# Shaping a minibinder for an acyl carrier protein

The target is an acyl carrier protein from Actinomycetes.

Target sequence: MTQSTGTLSPLADLPATEVAEAVEALVVEEVKRALLMGDEDLPLDSNFFELGLTSLRLMNIRRGLEERLVLDIDTTVLFNSPTIEQLVDHLTGRLTAGQQAR

Starting binder sequence: PSPRERRERRLSAAFRRVEFLFALKYEAIQRALERGRASERLPREARAVLREAEETLRASAGEPTPEFRLARRRLRRTMRDFREELRELARAI

Backbone model:
Amino acid sequence: MTQSTGTLSPLADLPATEVAEAVEALVVEEVKRALLMGDEDLPLDSNFFELGLTSLRLMNIRRGLEERLVLDIDTTVLFNSPTIEQLVDHLTGRLTAGQQAR
Amino acid sequence: PSPRERRERRLSAAFRRVEFLFALKYEAIQRALERGRASERLPREARAVLREAEETLRASAGEPTPEFRLARRRLRRTMRDFREELRELARAI
Repeated sequence: MTQSTGTLSPLADLPATEVAEAVEALVVEEVKRALLMGDEDLPLDSNFFELGLTSLRLMNIRRGLEERLVLDIDTTVLFNSPTIEQLVDHLTGRLTAGQQAR
Repeated sequence: PSPRERRERRLSAAFRRVEFLFALKYEAIQRALERGRASERLPREARAVLREAEETLRASAGEPTPEFRLARRRLRRTMRDFREELRELARAI
């Protein structure tokens, strides 16, 4: 039985693919909340602005992710990685880089 | 690229730039509200971003494509919400 029960910050012990899956679920949840979507499929390769988000809503998503992942996420990240796929790749890289340091 | 494609790329870049500037100033406003104090420059800088957004809307007004109509609608929404945040800042400090 795994010990992953409450937060994504203890992802340090997981393989990168499992980290990426957890991060994707979290990002999708935050984006859907900001868009007021239900259980519909969300295009992971569409630019955030094409999905209907504004820069202010992106900043709220950024802060939510910072809290849930226990990371500082620079304002520029969501503009430089402007799709869910790209953001997940960025965040997964940040989290798994800590694993390699161990 | 055609003259039209170059103009469209410039407009797309302008929309991205101004949305990014709003993100930066929005974060500065939120920090100021949390601290109860702000740089005296912040309201002036915020109004400058609003002026740049107005110029971007004007420059794009002749572009009828769905992509630019959506971009204008999003930017107007960003501006409206940002003005509300700026008014909140003025009341708080």

Every structure and outcome here reflects how a prediction model sees the interface, and none comes from an experiment.

## Round 1: Asp81→Glu

What does lengthening an acidic side chain on the binder's third helix do? Asp81→Glu is predicted to stabilize the complex greatly. Aspartate only grazes the target's Leu56, whereas glutamate rests against target Thr54, hydrogen bonds to it and forms a salt bridge with target Arg57. The extra methylene probably brings the carboxylate within reach of these partners. This variant becomes the template, the design on which further substitutions are made.

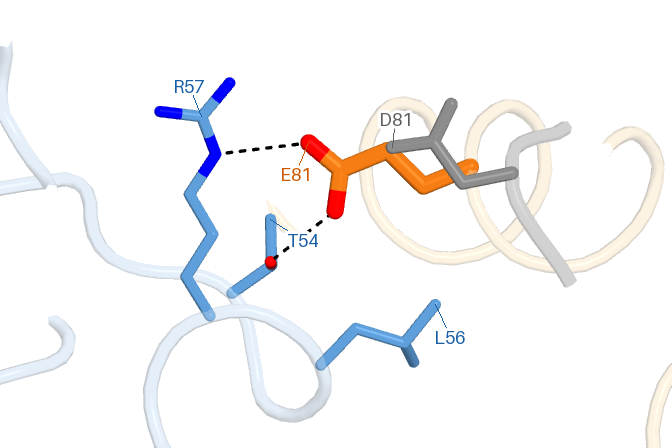
Asp81→Glu, with the old side chain in gray, the new one in orange and target Thr54, Leu56 and Arg57 in blue. Dashes in these pictures mark polar contacts in a single prediction; the description keeps to bonds found in a majority of the models.

## Round 2: Glu81→Leu

How does a hydrophobic residue fare in the same place? Glu81→Leu is expected to reduce affinity sharply. Leucine can form neither the hydrogen bond to target Thr54 nor the salt bridge to Arg57, which may explain why the binder has no reliable placement. The template keeps Glu81.

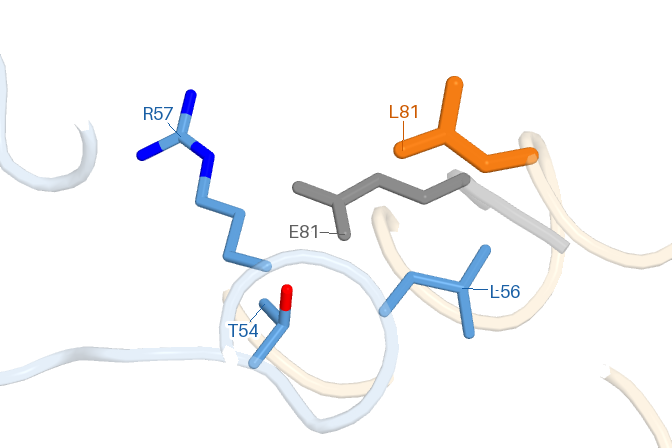
Glu81→Leu beside target Thr54, Leu56 and Arg57.

## Round 3: Leu24→Ile

What if a side chain on the binder's first helix branches closer to the backbone? Leu24→Ile is expected to hurt. Leucine brushes the target's Thr75 and isoleucine sits more fully against it, so the contacts do not explain the result. Leu24 stays.

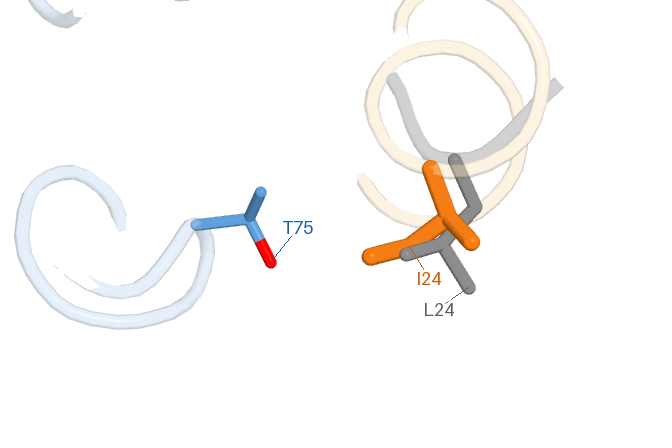
Leu24→Ile next to target Thr75.

## Round 4: Tyr26→Leu

Can leucine stand in for the tyrosine on the first helix? Tyr26→Leu is predicted to destabilize the complex severely. Tyrosine lies across the target's Leu56, Met59 and Asn60 and hydrogen bonds to Asn60 and Arg63. The variant has no dependable docking, plausibly because leucine is shorter and offers nothing to the polar edge of this patch. The template retains Tyr26.

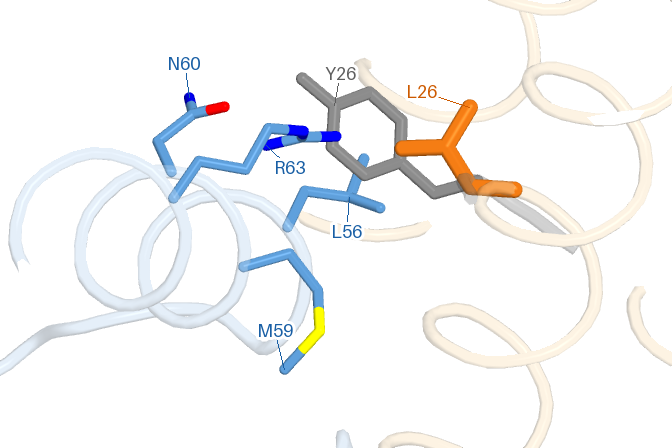
Tyr26→Leu among target Leu56, Met59, Asn60 and Arg63.

## Round 5: Ala23→Thr/Thr78→Asn/Glu81→Leu

What happens when a threonine on the first helix joins asparagine and leucine on the third? The combination is expected to hurt badly. In the template, Ala23 nestles against target Met59 and Phe79, Thr78 meets target Thr54, and Glu81 engages target Thr54 and Arg57. The variant cannot be placed with confidence and is set aside. Glu81→Leu was very costly alone, so the other substitutions cannot be judged.

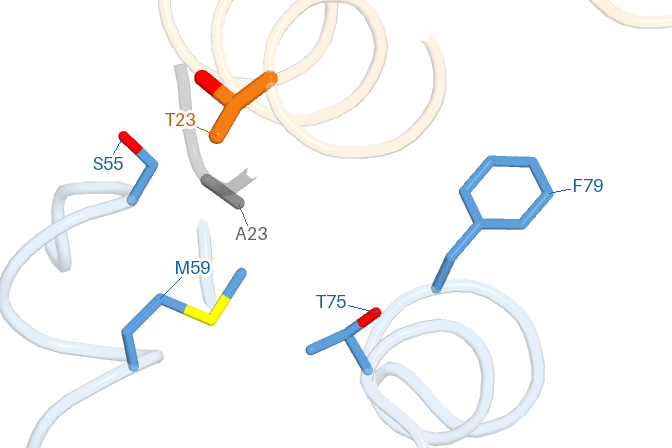
Ala23→Thr with target Ser55, Met59, Thr75 and Phe79.

## Round 6: Phe20→Ile/Phe22→Ala/Glu81→Met

How does the binder respond to trading two first-helix rings for aliphatic groups, with methionine at position 81? A large drop in affinity is expected, and the template stands. Its Phe20 leans on target Thr76 and Phe79, while its Phe22 skims target Ser55 and Leu56. No trustworthy arrangement emerges for the variant. Methionine cannot keep the salt bridge to target Arg57, though the missing rings may also contribute.

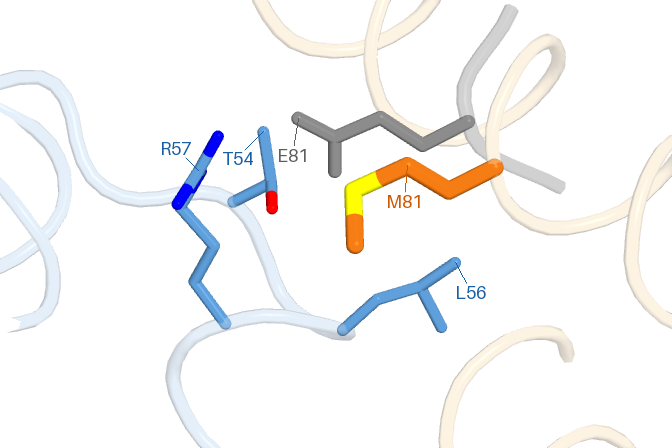
Glu81→Met near target Thr54, Leu56 and Arg57.

## Round 7: Glu19→Gln/Ala23→Val/Glu81→Lys

What comes of an amide and a valine on the first helix, plus a charge reversal on the third? These substitutions are predicted to destabilize the complex greatly. The template's Glu19 touches target Phe49 and hydrogen bonds with target Ser55, but the variant's contacts are uncertain. Lysine could repel target Arg57, and valine could crowd target Met59 and Phe79. Neither effect is isolated, and nothing carries forward.

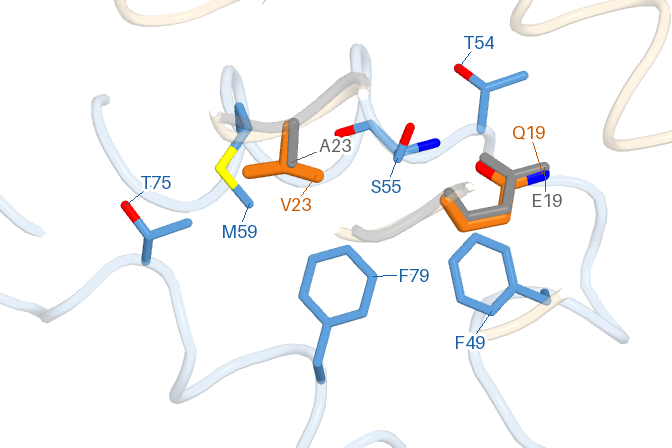
Ala23→Val and Glu19→Gln, overlaid on the template's pose, with target Phe49, Ser55, Met59 and Phe79.

## Round 8: Phe20→Leu/Tyr26→Leu/Arg77→Tyr

What if two first-helix aromatics become leucines while the third helix gains a tyrosine? The set is expected to hurt greatly and is not kept. The template's Arg77 hydrogen bonds to the backbone of target Gly52, and its Phe20 and Tyr26 cover hydrophobic target residues. The variant finds no convincing position. Tyr26→Leu could account for this by itself, leaving the other effects unknown.

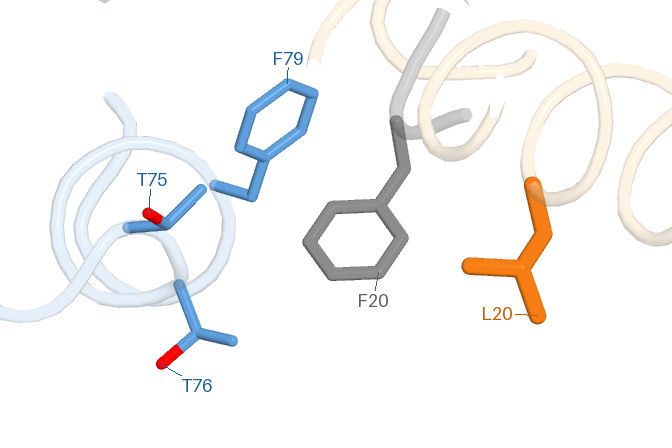
Phe20→Leu, laid onto the template's pose, near target Thr75, Thr76 and Phe79.

## Round 9: Arg77→His

How does histidine do at this third-helix position, with nothing else changed? Arg77→His is expected to reduce affinity steeply. Histidine settles against the target's Thr54 but gives up the hydrogen bond to the Gly52 backbone. Reaching that target loop seems to take a long, flexible donor, so the template keeps arginine.

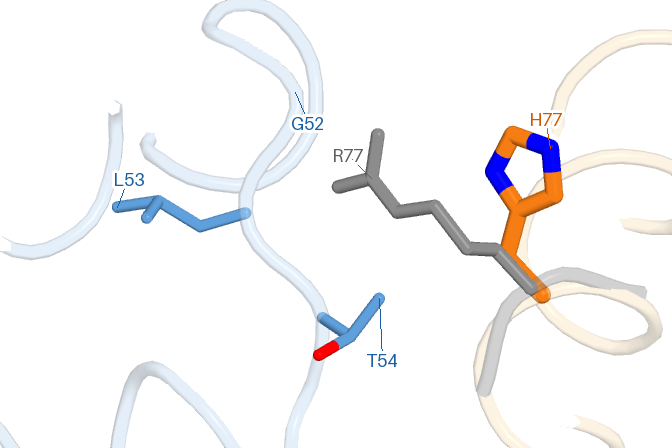
Arg77→His alongside target Gly52, Leu53 and Thr54.

## Round 10: Phe20→Tyr/Tyr26→Asn/Arg77→Leu

What follows from making the first helix more polar and the third more hydrophobic? Strong destabilization of the complex is predicted, and the template is unchanged. Asparagine lacks the ring that covers target Leu56 and Met59, leucine's side chain cannot hydrogen bond to target Gly52, and tyrosine adds a hydroxyl to the ring that meets target Phe79. Any of these may matter, but the variant's placement is too uncertain to say.

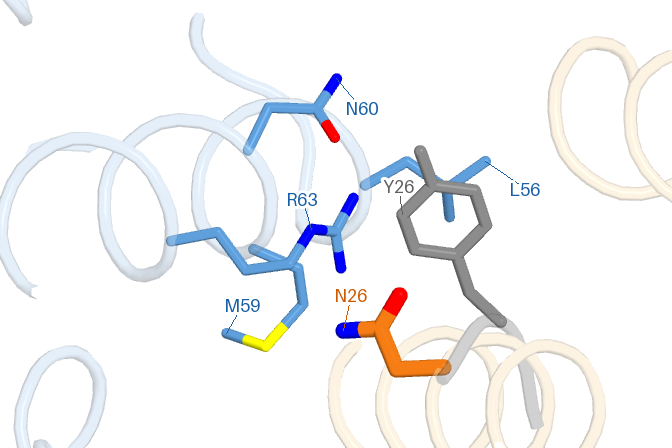
Tyr26→Asn, superimposed on the template's pose, with target Leu56, Met59, Asn60 and Arg63.

## Round 11: Thr78→Tyr

Does a large aromatic suit position 78 on the third helix? Thr78→Tyr is expected to hurt severely. Threonine fits against the target's Thr54, whereas tyrosine leaves the binder without a well-defined position. The space beside this target loop is probably too tight for a ring. Thr78 remains.

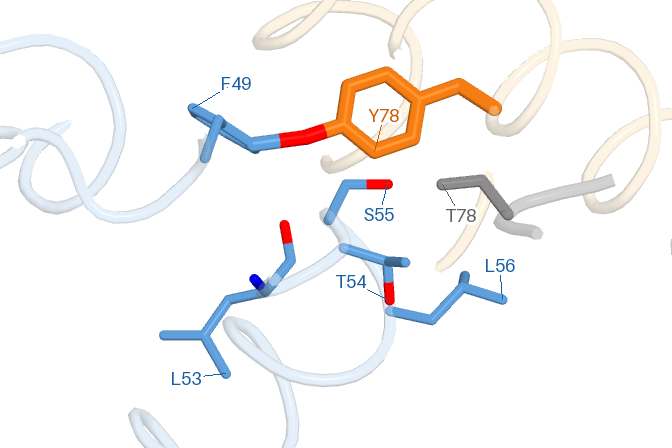
Thr78→Tyr with target Phe49, Leu53, Thr54, Ser55 and Leu56.

## Round 12: Phe20→Leu

What does leucine at first-helix position 20 do on its own? Phe20→Leu is expected to enhance affinity, and the variant becomes the template. Phenylalanine touches target Thr76 and Phe79, while leucine keeps only Phe79. The contacts do not explain the gain, though they suggest that a ring is unnecessary here. The same substitution appeared in round 8, which shows how a combination can mask a useful change.

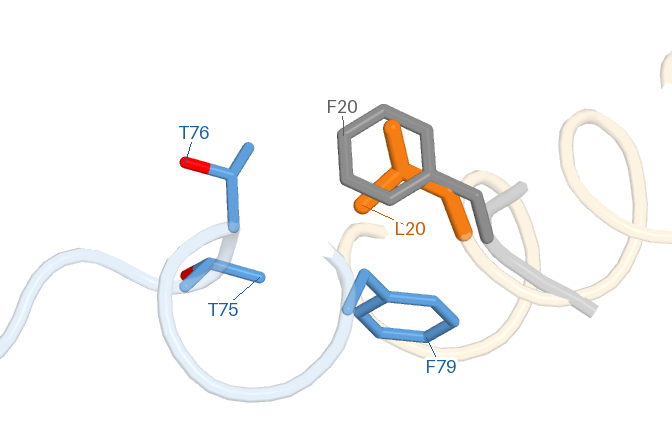
Phe20→Leu facing target Thr75, Thr76 and Phe79.

## Round 13: Thr78→Ser

What about removing a methyl group at position 78? Thr78→Ser is predicted to destabilize the complex. In this template threonine lightly touches target Thr54, Ser55 and Leu56, and serine no longer reaches Leu56. Elsewhere, binder Glu81 gains contact with target Leu56 as binder Phe82 loses it. Binder Glu19 also stops packing against target Ser55, and binder Tyr26 loses its hydrogen bond to target Asn60. The methyl may help seat both helices, and threonine stays.

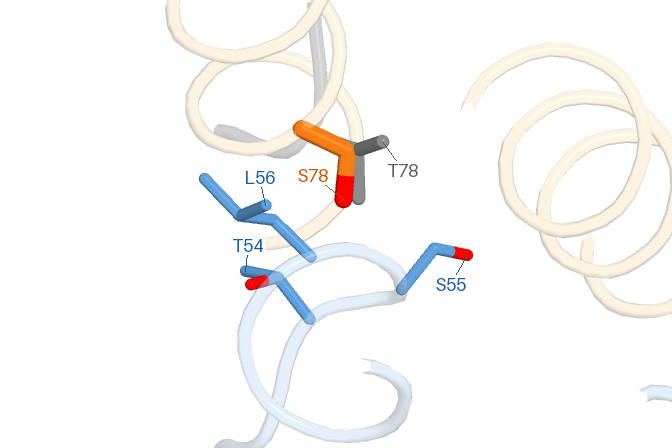
Thr78→Ser beside target Thr54, Ser55 and Leu56.

## Round 14: Arg16→Met/Leu20→Phe/Leu70→Arg

What if the first helix takes a methionine and regains its phenylalanine, while the third takes an arginine? Together they are expected to help, and all three enter the template. Neither Arg16 nor Leu70 had a consistent partner on the target. Now Met16 lies against target Phe49 and Phe79, Arg70 forms a salt bridge with target Glu50, and Phe20 reaches target Thr76 as well as Phe79. The wider interface plausibly explains the gain, but no single substitution can take the credit.

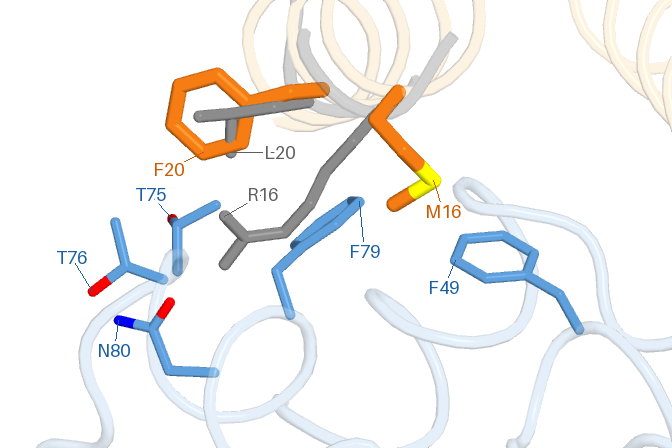
Leu20→Phe and Arg16→Met with target Phe49, Thr76 and Phe79.

## Round 15: Glu19→His/Phe20→Ile/Tyr26→Ile

How do a histidine and two isoleucines fare along the first helix? They are expected to reduce affinity, so the template holds. His19 keeps hydrogen bonding to target Ser55 and touches target Phe49 and Phe79. Ile20 loses target Thr76, and Ile26 stays on target Leu56 and Met59 but drops the bond to Asn60.

Binder Gln30 picks up a hydrogen bond to target Asn60, and binder Glu27 gains one to target Thr75. However, the salt bridges from Glu27 to target Arg63 and from binder Arg70 to target Glu50 disappear. The losses appear to outweigh the gains, with no one substitution clearly responsible.

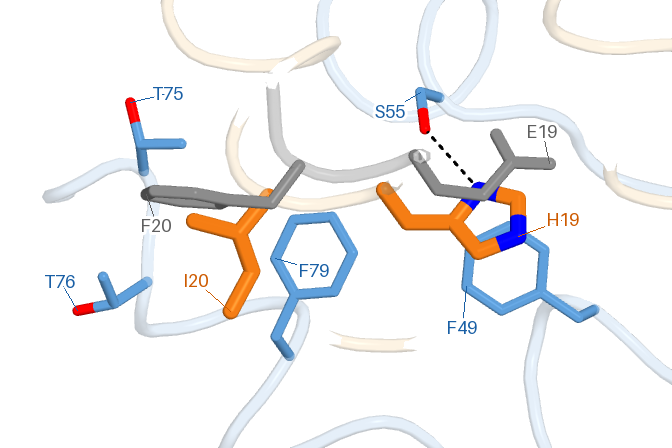
Glu19→His and Phe20→Ile among target Phe49, Ser55, Thr76 and Phe79.

## Round 16: Glu85→Thr

What does a small neutral residue do in place of an acid farther along the third helix? Glu85→Thr is expected to leave affinity about the same. Both side chains make only glancing contact with the target's Leu56, which suggests a peripheral position. The template keeps Glu85.

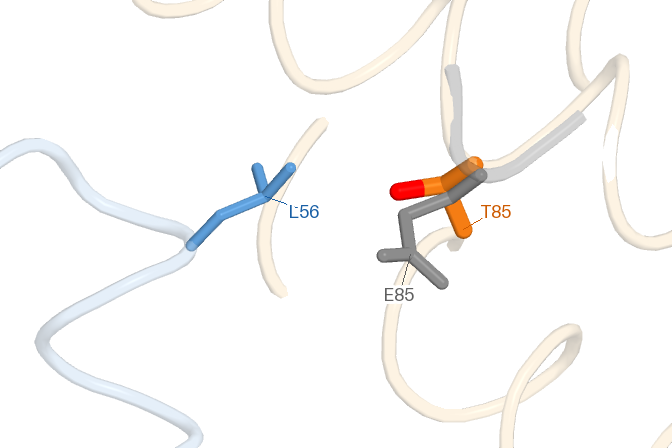
Glu85→Thr near target Leu56.

## Round 17: Glu27→Phe

How does an aromatic ring compare with the acid at first-helix position 27? Glu27→Phe is predicted to destabilize the complex greatly. Glutamate rests on the target's Met59 and forms salt bridges with its Arg62 and Arg63. Phenylalanine might suit the methionine but cannot balance those charges, a likely reason that no reliable docking results. Glu27 is retained.

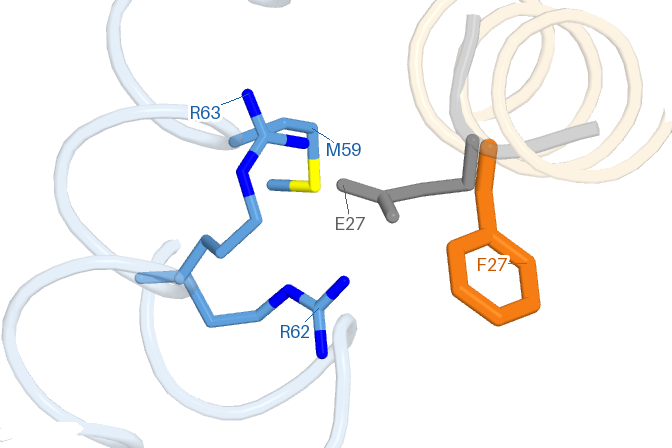
Glu27→Phe with target Met59, Arg62 and Arg63.

## Round 18: Arg74→Ile/Arg77→Glu/Thr78→Leu

What happens when the middle of the third helix takes two aliphatic residues and an acid? The change is expected to hurt badly and is not adopted. In the template, Arg74 lies against target Phe49, Arg77 bonds to the backbone of target Gly52, and both Arg77 and Thr78 touch target Thr54. The variant's position is unresolved. Glutamate cannot replace arginine as a donor and leucine may crowd the loop, but their effects cannot be separated.

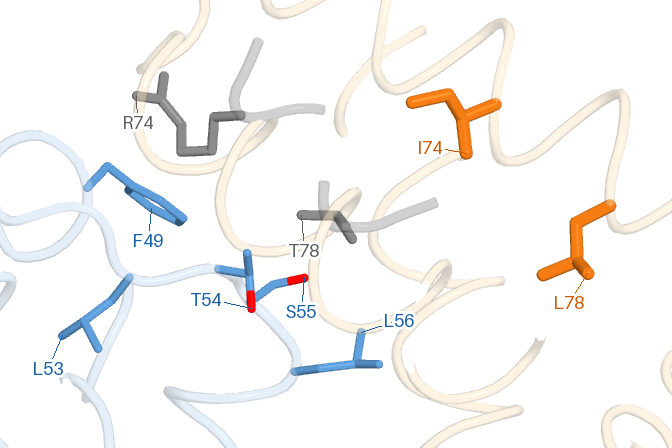
Arg74→Ile and Thr78→Leu, placed on the template's pose, with target Phe49, Leu53, Thr54, Ser55 and Leu56.

## What this target wants from a binder

The best design is the template from round 14. It differs from the start by Arg16→Met/Leu70→Arg/Asp81→Glu and is predicted to form a far more stable complex, with a confidently modelled interface.

Final binder sequence: PSPRERRERRLSAAFMRVEFLFALKYEAIQRALERGRASERLPREARAVLREAEETLRASAGEPTPEFRRARRRLRRTMREFREELRELARAI

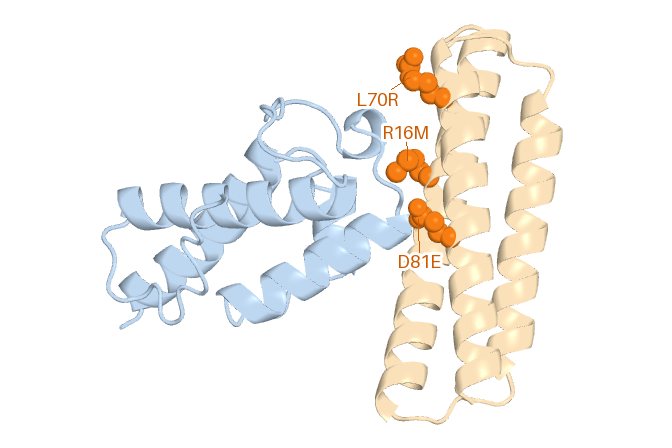
The whole final complex, with the target in pale blue, the binder in pale orange and the side chains that differ from the start as orange spheres.

On the binder's first helix, the predictions favor hydrophobic residues against the target's Phe49, Phe79 and Met59. Met16, Ala23 and Phe20 supply them, and leucine also serves at position 20. Polar partners complete this face: Glu19 for target Ser55, Tyr26 to cover target Leu56 and Met59 while bonding to Asn60, and Glu27 for target Arg62 and Arg63.

On the third helix, they favor a long acid at position 81 for target Thr54 and Arg57, the clearest single gain. They also favor arginine at 77 for the target's Gly52 backbone and a compact threonine at 78. Arg70 pairs with target Glu50, and Arg74 lies on target Phe49. Binder positions 16, 19, 23, 70 and 74 change only in combinations, so their preferences are less certain.

The predictions argue against hydrophobic replacements for Glu27 or Glu81, shorter residues in place of Tyr26 or Arg77, isoleucine at position 24, and either a bulky ring or a smaller serine at position 78.